# Fitting a nanobody to a polar surface on a RidA family protein

A surface rich in acidic and polar side chains is awkward to bind. Its groups are already well hydrated, so a partner must replace the hydrogen bonds it displaces while finding enough nonpolar surface to pack against. The target here, a RidA family protein from Eubacteriales, presented such a site across its helices and loops.

Target sequence: MKHTYYKSTTSSSPLSAAVKAGETLYLSGQLGISPETGKIVSHDAGEQTVQVLKNMEDVLTQAGYSFEDVVKTMIFVADRGDMPAVNNAYSSVWGEDKPARSAVQVVFPNPAVKVEIEAIAVKQTAD

Starting nanobody sequence: EVQLVESGGGLVQAGGSLRLSCVASGISISGRTLAWYRQPPGNERDWVATIGRFSTNEADSVKGRFTVSRDNAKNTLYLQMNSLEPEDTATYYCWDFRRIIWGQGTLVTVSS

Backbone model:
Amino acid sequence: MKHTYYKSTTSSSPLSAAVKAGETLYLSGQLGISPETGKIVSHDAGEQTVQVLKNMEDVLTQAGYSFEDVVKTMIFVADRGDMPAVNNAYSSVWGEDKPARSAVQVVFPNPAVKVEIEAIAVKQTAD
Amino acid sequence: EVQLVESGGGLVQAGGSLRLSCVASGISISGRTLAWYRQPPGNERDWVATIGRFSTNEADSVKGRFTVSRDNAKNTLYLQMNSLEPEDTATYYCWDFRRIIWGQGTLVTVSS
């Protein structure tokens, strides 16, 4: 059974926006880049996180998934002091049951980037 | 009890329009990811359109003809179907990703 590869609309780097292997969807890390302008939307980490989530939703829904199917996230932040703002925006897309998560402070190749989030989703079925 | 109830189906001539409704109870649809699927006679359910927290997405076969939307005050999901073709004949279902439930369906028949 072949994998399905979803093209990125916000990156020219050698990556897919997501890869579906069986029922599992592996999402590349998303940045706070507007697909309309190709630019980071703000110097504010909270606002970048909102755009990250918008970009994730677009990829998820193209593949037939939603945030409800996400089982794991990894959050990368430039400055640990931004974690409260990142968490505030991040928490808005789930109900009571949240995915497993790691969050770490890193140095990004692009210094304007304050947050990046990658995810793994597994399709749920009614049965 | 969480329930999704579709309505608005019927018989329509090719080129016509219909608007389907899915009324939710037991949940608020605001900010929630919901979808429309359809099951043509004798076939499996096919994805039609999804409305998420931030955006909407439609299957290629219906893009430009069908629009998904919601009215939070009425707790209702809509599917506006324009330029209907006989191939759109199906039972249409709404789907909630969080509760993993279907509605009962509403039949749309498009005649030549």

All structures and changes in binding described here came from computation, and none was checked by experiment. Residues are numbered sequentially along each chain, without an antibody numbering scheme.

In the starting model, the nanobody's CDR2 lay around the target's Glu57 and Thr61, and its CDR3 ran from the target's Tyr65 and Glu68 to the terminal segment at Gln124 to Ala126. Each mutant was built on and compared with the template, the best design up to that point.

## The CDR3 and CDR2 sides of the site

Phe97Gln, in CDR3, was predicted to weaken binding greatly. The phenyl ring had rested on the target's Tyr65, Ser66 and Glu68, whereas the mutant could not be placed reliably. A flexible amide probably could not replace that broad, flat surface.

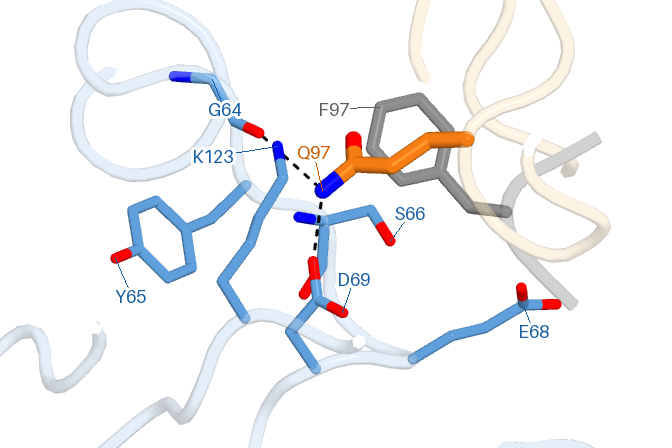
Phe97Gln near the target's Tyr65, Ser66 and Glu68, with the old side chain gray, the new one orange and target residues blue. Each close-up shows one of several predicted models, with close polar atoms joined by dashes; the text counts only contacts that most of the models share.

Asn57His, in CDR2, left predicted binding essentially unchanged. Asparagine had only grazed the target's Asp58, Thr61 and Gln62, while histidine packed and hydrogen-bonded with the first two. The added contacts brought no evident benefit, and the template kept asparagine.

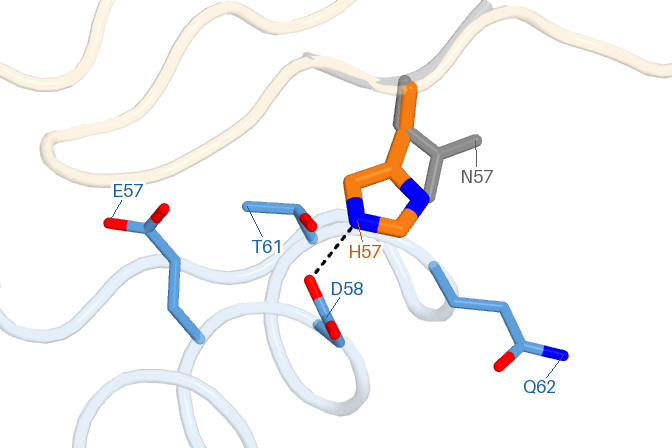
Asn57His beside the target's Asp58, Thr61 and Gln62.

With Thr50Asn + Ile100Tyr, the modelled interaction got much weaker. Thr50 in CDR2 had leaned on the target's Thr61, and Ile100 in CDR3 on its terminal segment. No dependable pose emerged, so the added polarity of one swap could not be separated from the added bulk of the other.

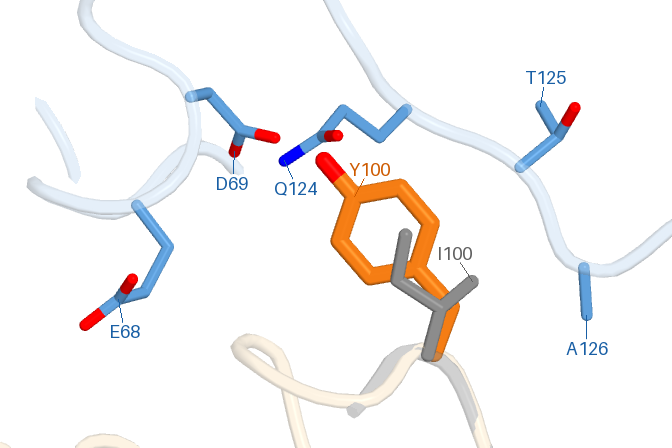
Ile100Tyr, laid onto the template's pose, near the target's Gln124, Thr125 and Ala126.

## CDR2 near the target's Glu57 and Thr61

Arg53His + Ile100Leu was a better predicted binder and became the template. In CDR2, Arg53 had hydrogen-bonded to the backbone of the target's Ser92. Histidine bonded to the backbone of Val93 instead and packed on the target's Phe67 and Val93, while the nanobody's Ser55 lost a bond to Glu57. Leu100 kept the target's Gln124 and Thr125 but gave up Ala126. Either swap could have supplied the gain.

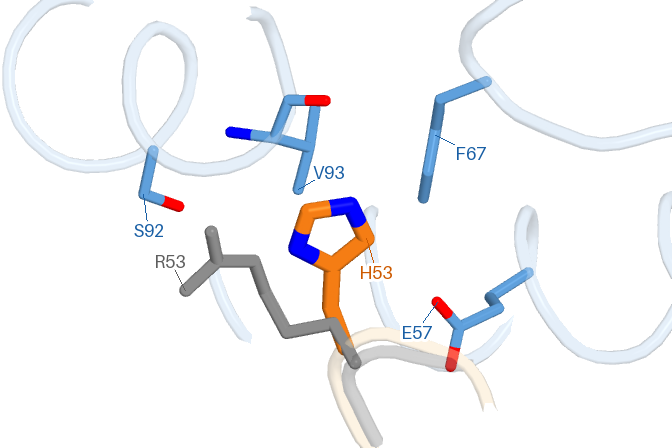
Arg53His among the target's Glu57, Phe67, Ser92 and Val93.

Thr50Val was predicted to strengthen binding and was also carried forward. Valine has nearly the shape of threonine, with a methyl replacing the hydroxyl, and it added the target's Gly64 to the existing contact with Thr61. The nanobody's framework also engaged: Trp47 packed on the target's Gln62 and Ala63, and Tyr37 hydrogen-bonded to its Lys123, although Leu100 left Thr125. A fully nonpolar side chain may have let this face settle closer.

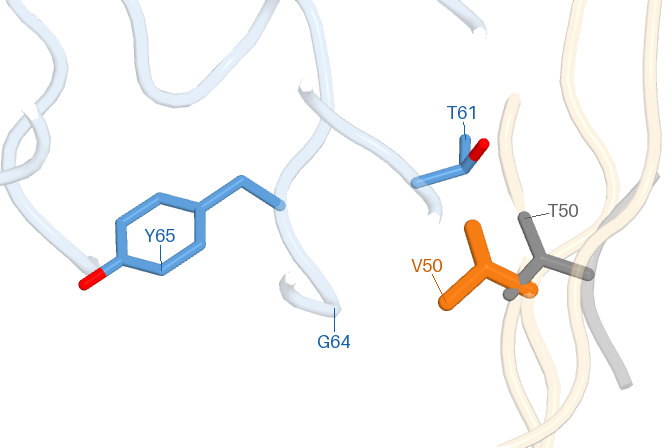
Thr50Val next to the target's Thr61, Gly64 and Tyr65.

## The contacts around the target's Val93 and Glu68

Gly52Ser + Arg98Tyr gave a far poorer predicted binder. Gly52 in CDR2 had lain just within reach of the target's Glu57, and Arg98 in CDR3 had formed a salt bridge with its Glu68. The mutant's placement was uncertain. Crowding at the glycine and loss of the positive charge were both possible causes.

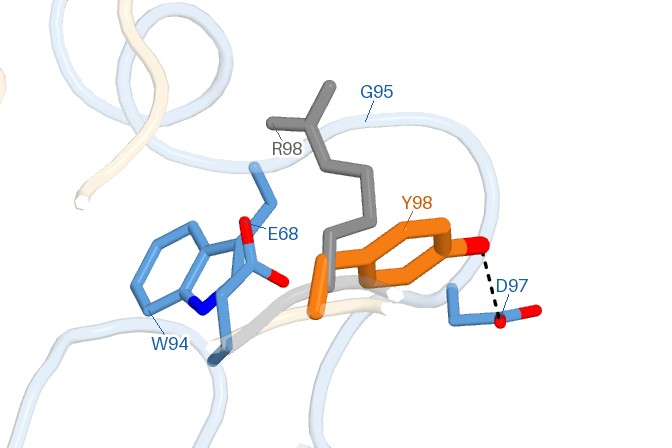
Arg98Tyr with the target's Glu68, Trp94, Gly95 and Asp97.

The modelled interaction got weaker with His53Leu + Phe97Val. Leucine packed on the target's Phe67 and Val93 but could not make the side-chain hydrogen bond to Glu57 that histidine had in this template. Valine touched only the target's Glu68, where phenylalanine had also covered Tyr65, Ser66 and Asp69. That shrunken footprint was a plausible cost, though the two swaps were not separated.

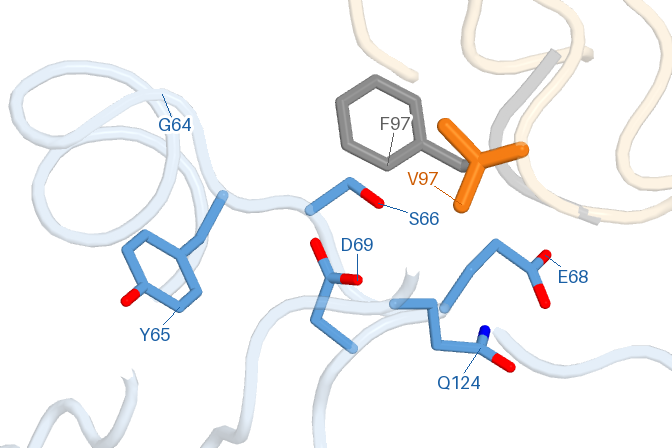
Phe97Val near the target's Tyr65, Ser66, Glu68 and Asp69.

His53Arg + Arg98Lys strengthened predicted binding, making this mutant the new template. The restored Arg53 traded histidine's side-chain contacts with the target's Glu57 and Val93 for the backbone bond to Ser92. Lys98 still lay against the target's Glu68, without the salt bridge, and the nanobody's Ser55 gained a hydrogen bond to Thr61. These contacts did not clearly explain the improvement.

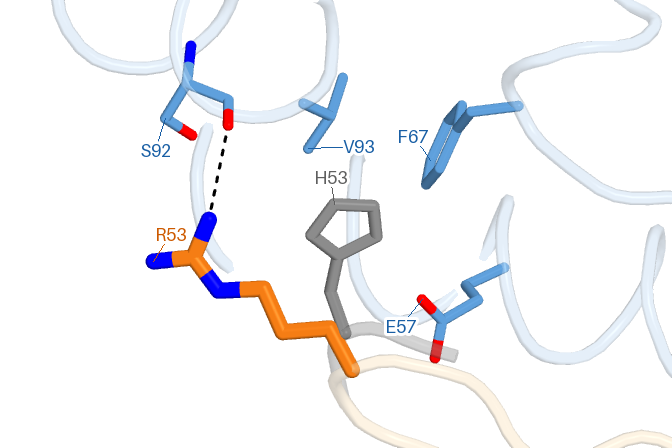
His53Arg with the target's Glu57, Phe67, Ser92 and Val93.

## Nanobody positions 97, 57 and 54

Phe97His made the modelled interaction much weaker. Histidine hydrogen-bonded to the target's Ser66 and still packed on Ser66 and Glu68, but it lost Gly64 and Tyr65. As with glutamine, a polar side chain seemed a poor substitute for the phenyl ring, even though this one was aromatic.

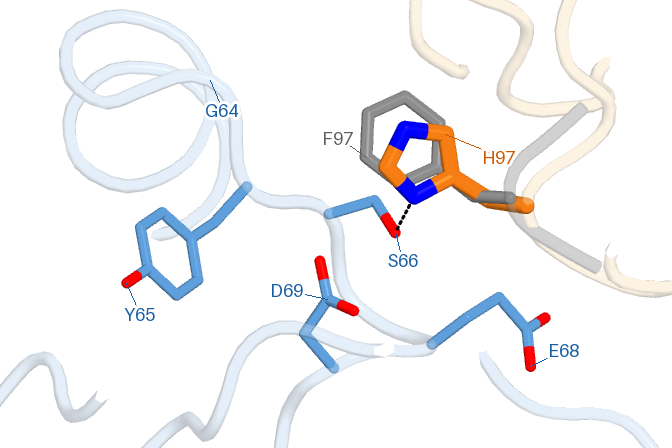
Phe97His against the target's Gly64, Tyr65, Ser66 and Glu68.

For Asn57Arg, the prediction was a steep drop in binding. By now asparagine was hydrogen-bonding to the target's Asp58 and Thr61. Arginine formed a salt bridge with Asp58 but lost the Thr61 bond, and the nanobody's Trp47 came away from the target's Gln62, Ala63 and Gly64. Since histidine had been tolerated in an earlier template, arginine's length or charge may have been what disturbed the neighboring packing.

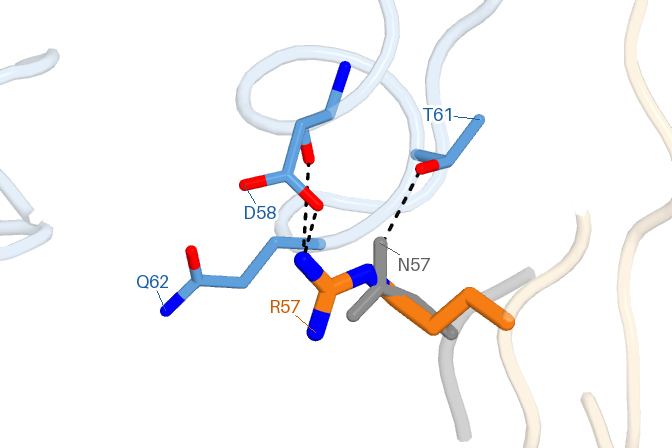
Asn57Arg beside the target's Asp58, Thr61 and Gln62.

Phe54Arg + Phe97Asn was a much poorer predicted binder. Phe54 in CDR2 had packed on the target's Lys54 and Glu57, and Phe97 on the stretch from Gly64 to Glu68. With both rings replaced by polar groups, no trustworthy pose remained to show which loss mattered more.

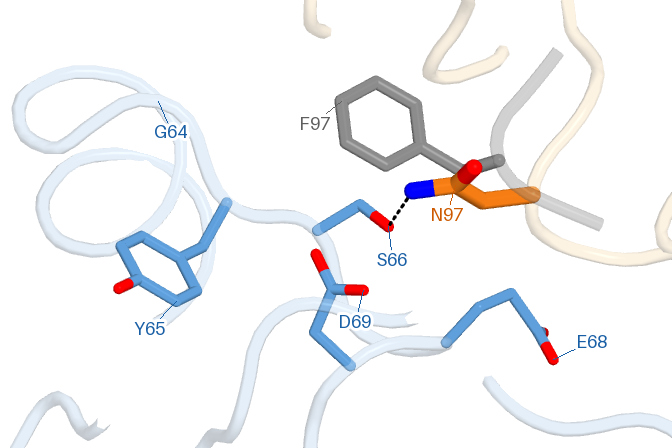
Phe97Asn near the target's Gly64, Tyr65, Ser66 and Glu68.

Phe54Arg + Asn57Leu was likewise predicted to weaken binding sharply. Arginine again replaced the ring beside the target's Lys54, and leucine had no polar group for the bonds to Asp58 and Thr61. The binding mode was unresolved, and neither swap could be blamed alone.

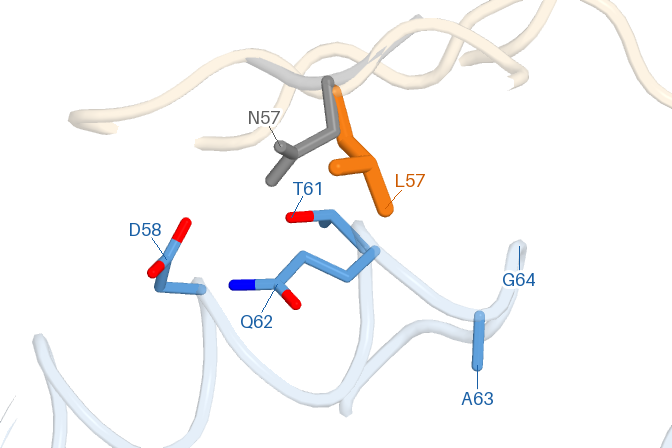
Asn57Leu, laid onto the template's pose, near the target's Asp58, Thr61 and Gln62.

Under Asn57Trp + Phe97Trp, the modelled interaction got far weaker. Trp57 kept a hydrogen bond to the target's Asp58 but none to Thr61, and Trp97, despite its size, lost the target's Gly64 and Tyr65. The framework contacts with Gln62, Ala63 and Lys123 also disappeared, suggesting that the extra bulk held the surfaces apart.

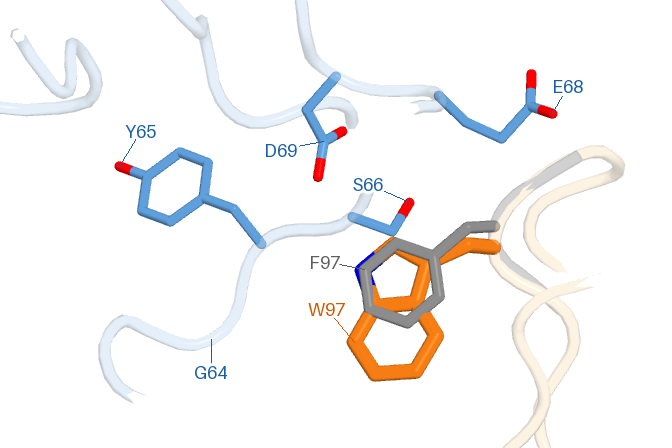
Phe97Trp with the target's Gly64, Tyr65, Ser66 and Glu68.

## The base of CDR2 and the target's terminal segment

Val50Ala produced a much poorer predicted binder. Alanine still touched the target's Thr61 but no longer reached Gly64. The nanobody's Trp47 lost Ala63, and its Ser55 and Asn57 each lost a hydrogen bond. Taken with the threonine result, this suggested that the position needed valine's volume as well as its nonpolar character.

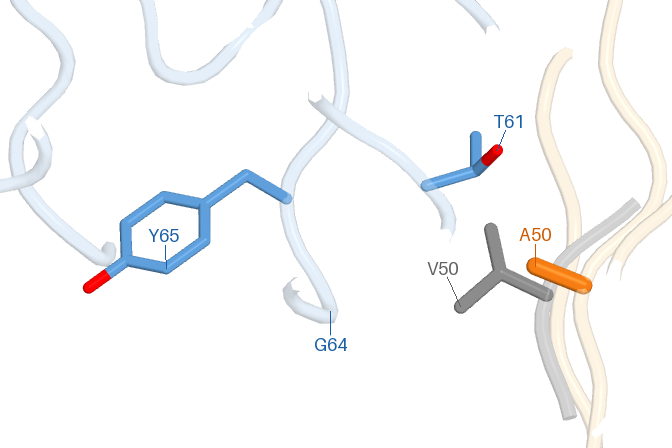
Val50Ala next to the target's Thr61, Gly64 and Tyr65.

Leu100Asp was predicted to weaken binding severely. Leucine had packed only on the target's Gln124, yet the mutant had no credible pose. A carboxylate is costly to strip of water, and the target's nearby Glu68 and Asp69 may have repelled it.

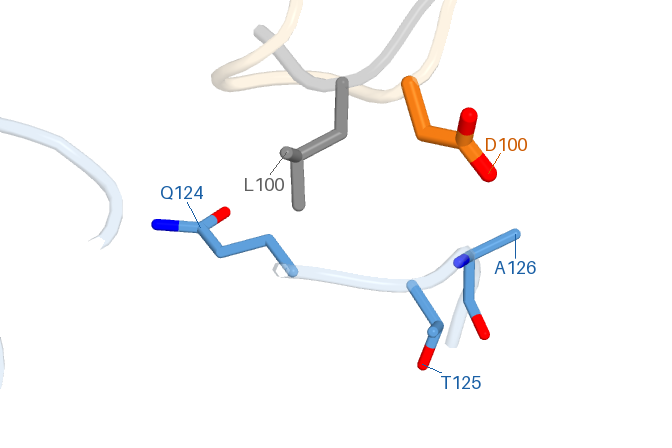
Leu100Asp near the target's Gln124, Thr125 and Ala126.

With Phe54Gly + Leu100Ile, the modelled interaction became much weaker. Glycine removed the ring that had lain on the target's Lys54 and Glu57, isoleucine replaced the leucine at Gln124, and the complex could not be modelled with confidence. Isoleucine had been accommodated in the starting design, so the missing ring was the likelier cause, though this was not isolated.

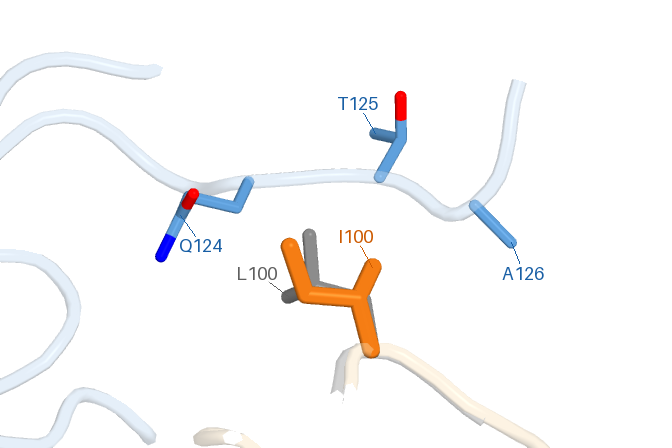
Leu100Ile near the target's Gln124, Thr125 and Ala126.

## What this target wants from a binder

The best design carried Thr50Val + Arg98Lys + Ile100Leu, with position 53 back at arginine. It was a far better predicted binder than the start, and its interface was modelled with confidence.

Final nanobody sequence: EVQLVESGGGLVQAGGSLRLSCVASGISISGRTLAWYRQPPGNERDWVAVIGRFSTNEADSVKGRFTVSRDNAKNTLYLQMNSLEPEDTATYYCWDFKRLIWGQGTLVTVSS

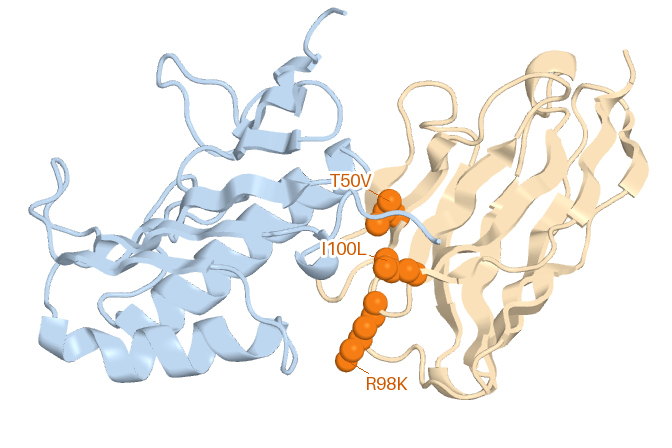
The final complex, with the target pale blue, the nanobody pale orange and the side chains that differ from the start as orange spheres.

The predictions favored well-fitted nonpolar packing on this polar surface. The clearest preferences were phenylalanine at nanobody position 97, across the target's Gly64 to Glu68, and valine at position 50, against Thr61 and Gly64. They also favored an aliphatic residue at 100 and retaining Phe54, although that ring was only changed alongside other swaps.

Around this packing, the preferred nanobody used Arg53, Ser55 and a compact polar residue at 57 for hydrogen bonds to the target's Ser92, Glu57, Asp58 and Thr61. A positive side chain at 98 faced the target's Glu68, and the framework's Tyr37 and Trp47 extended the interface.

The predictions argued against polar replacements at 97, alanine at 50, aspartate at 100 and arginine at 57. A new hydrogen bond or salt bridge did not pay off in the models when nearby packing was lost with it.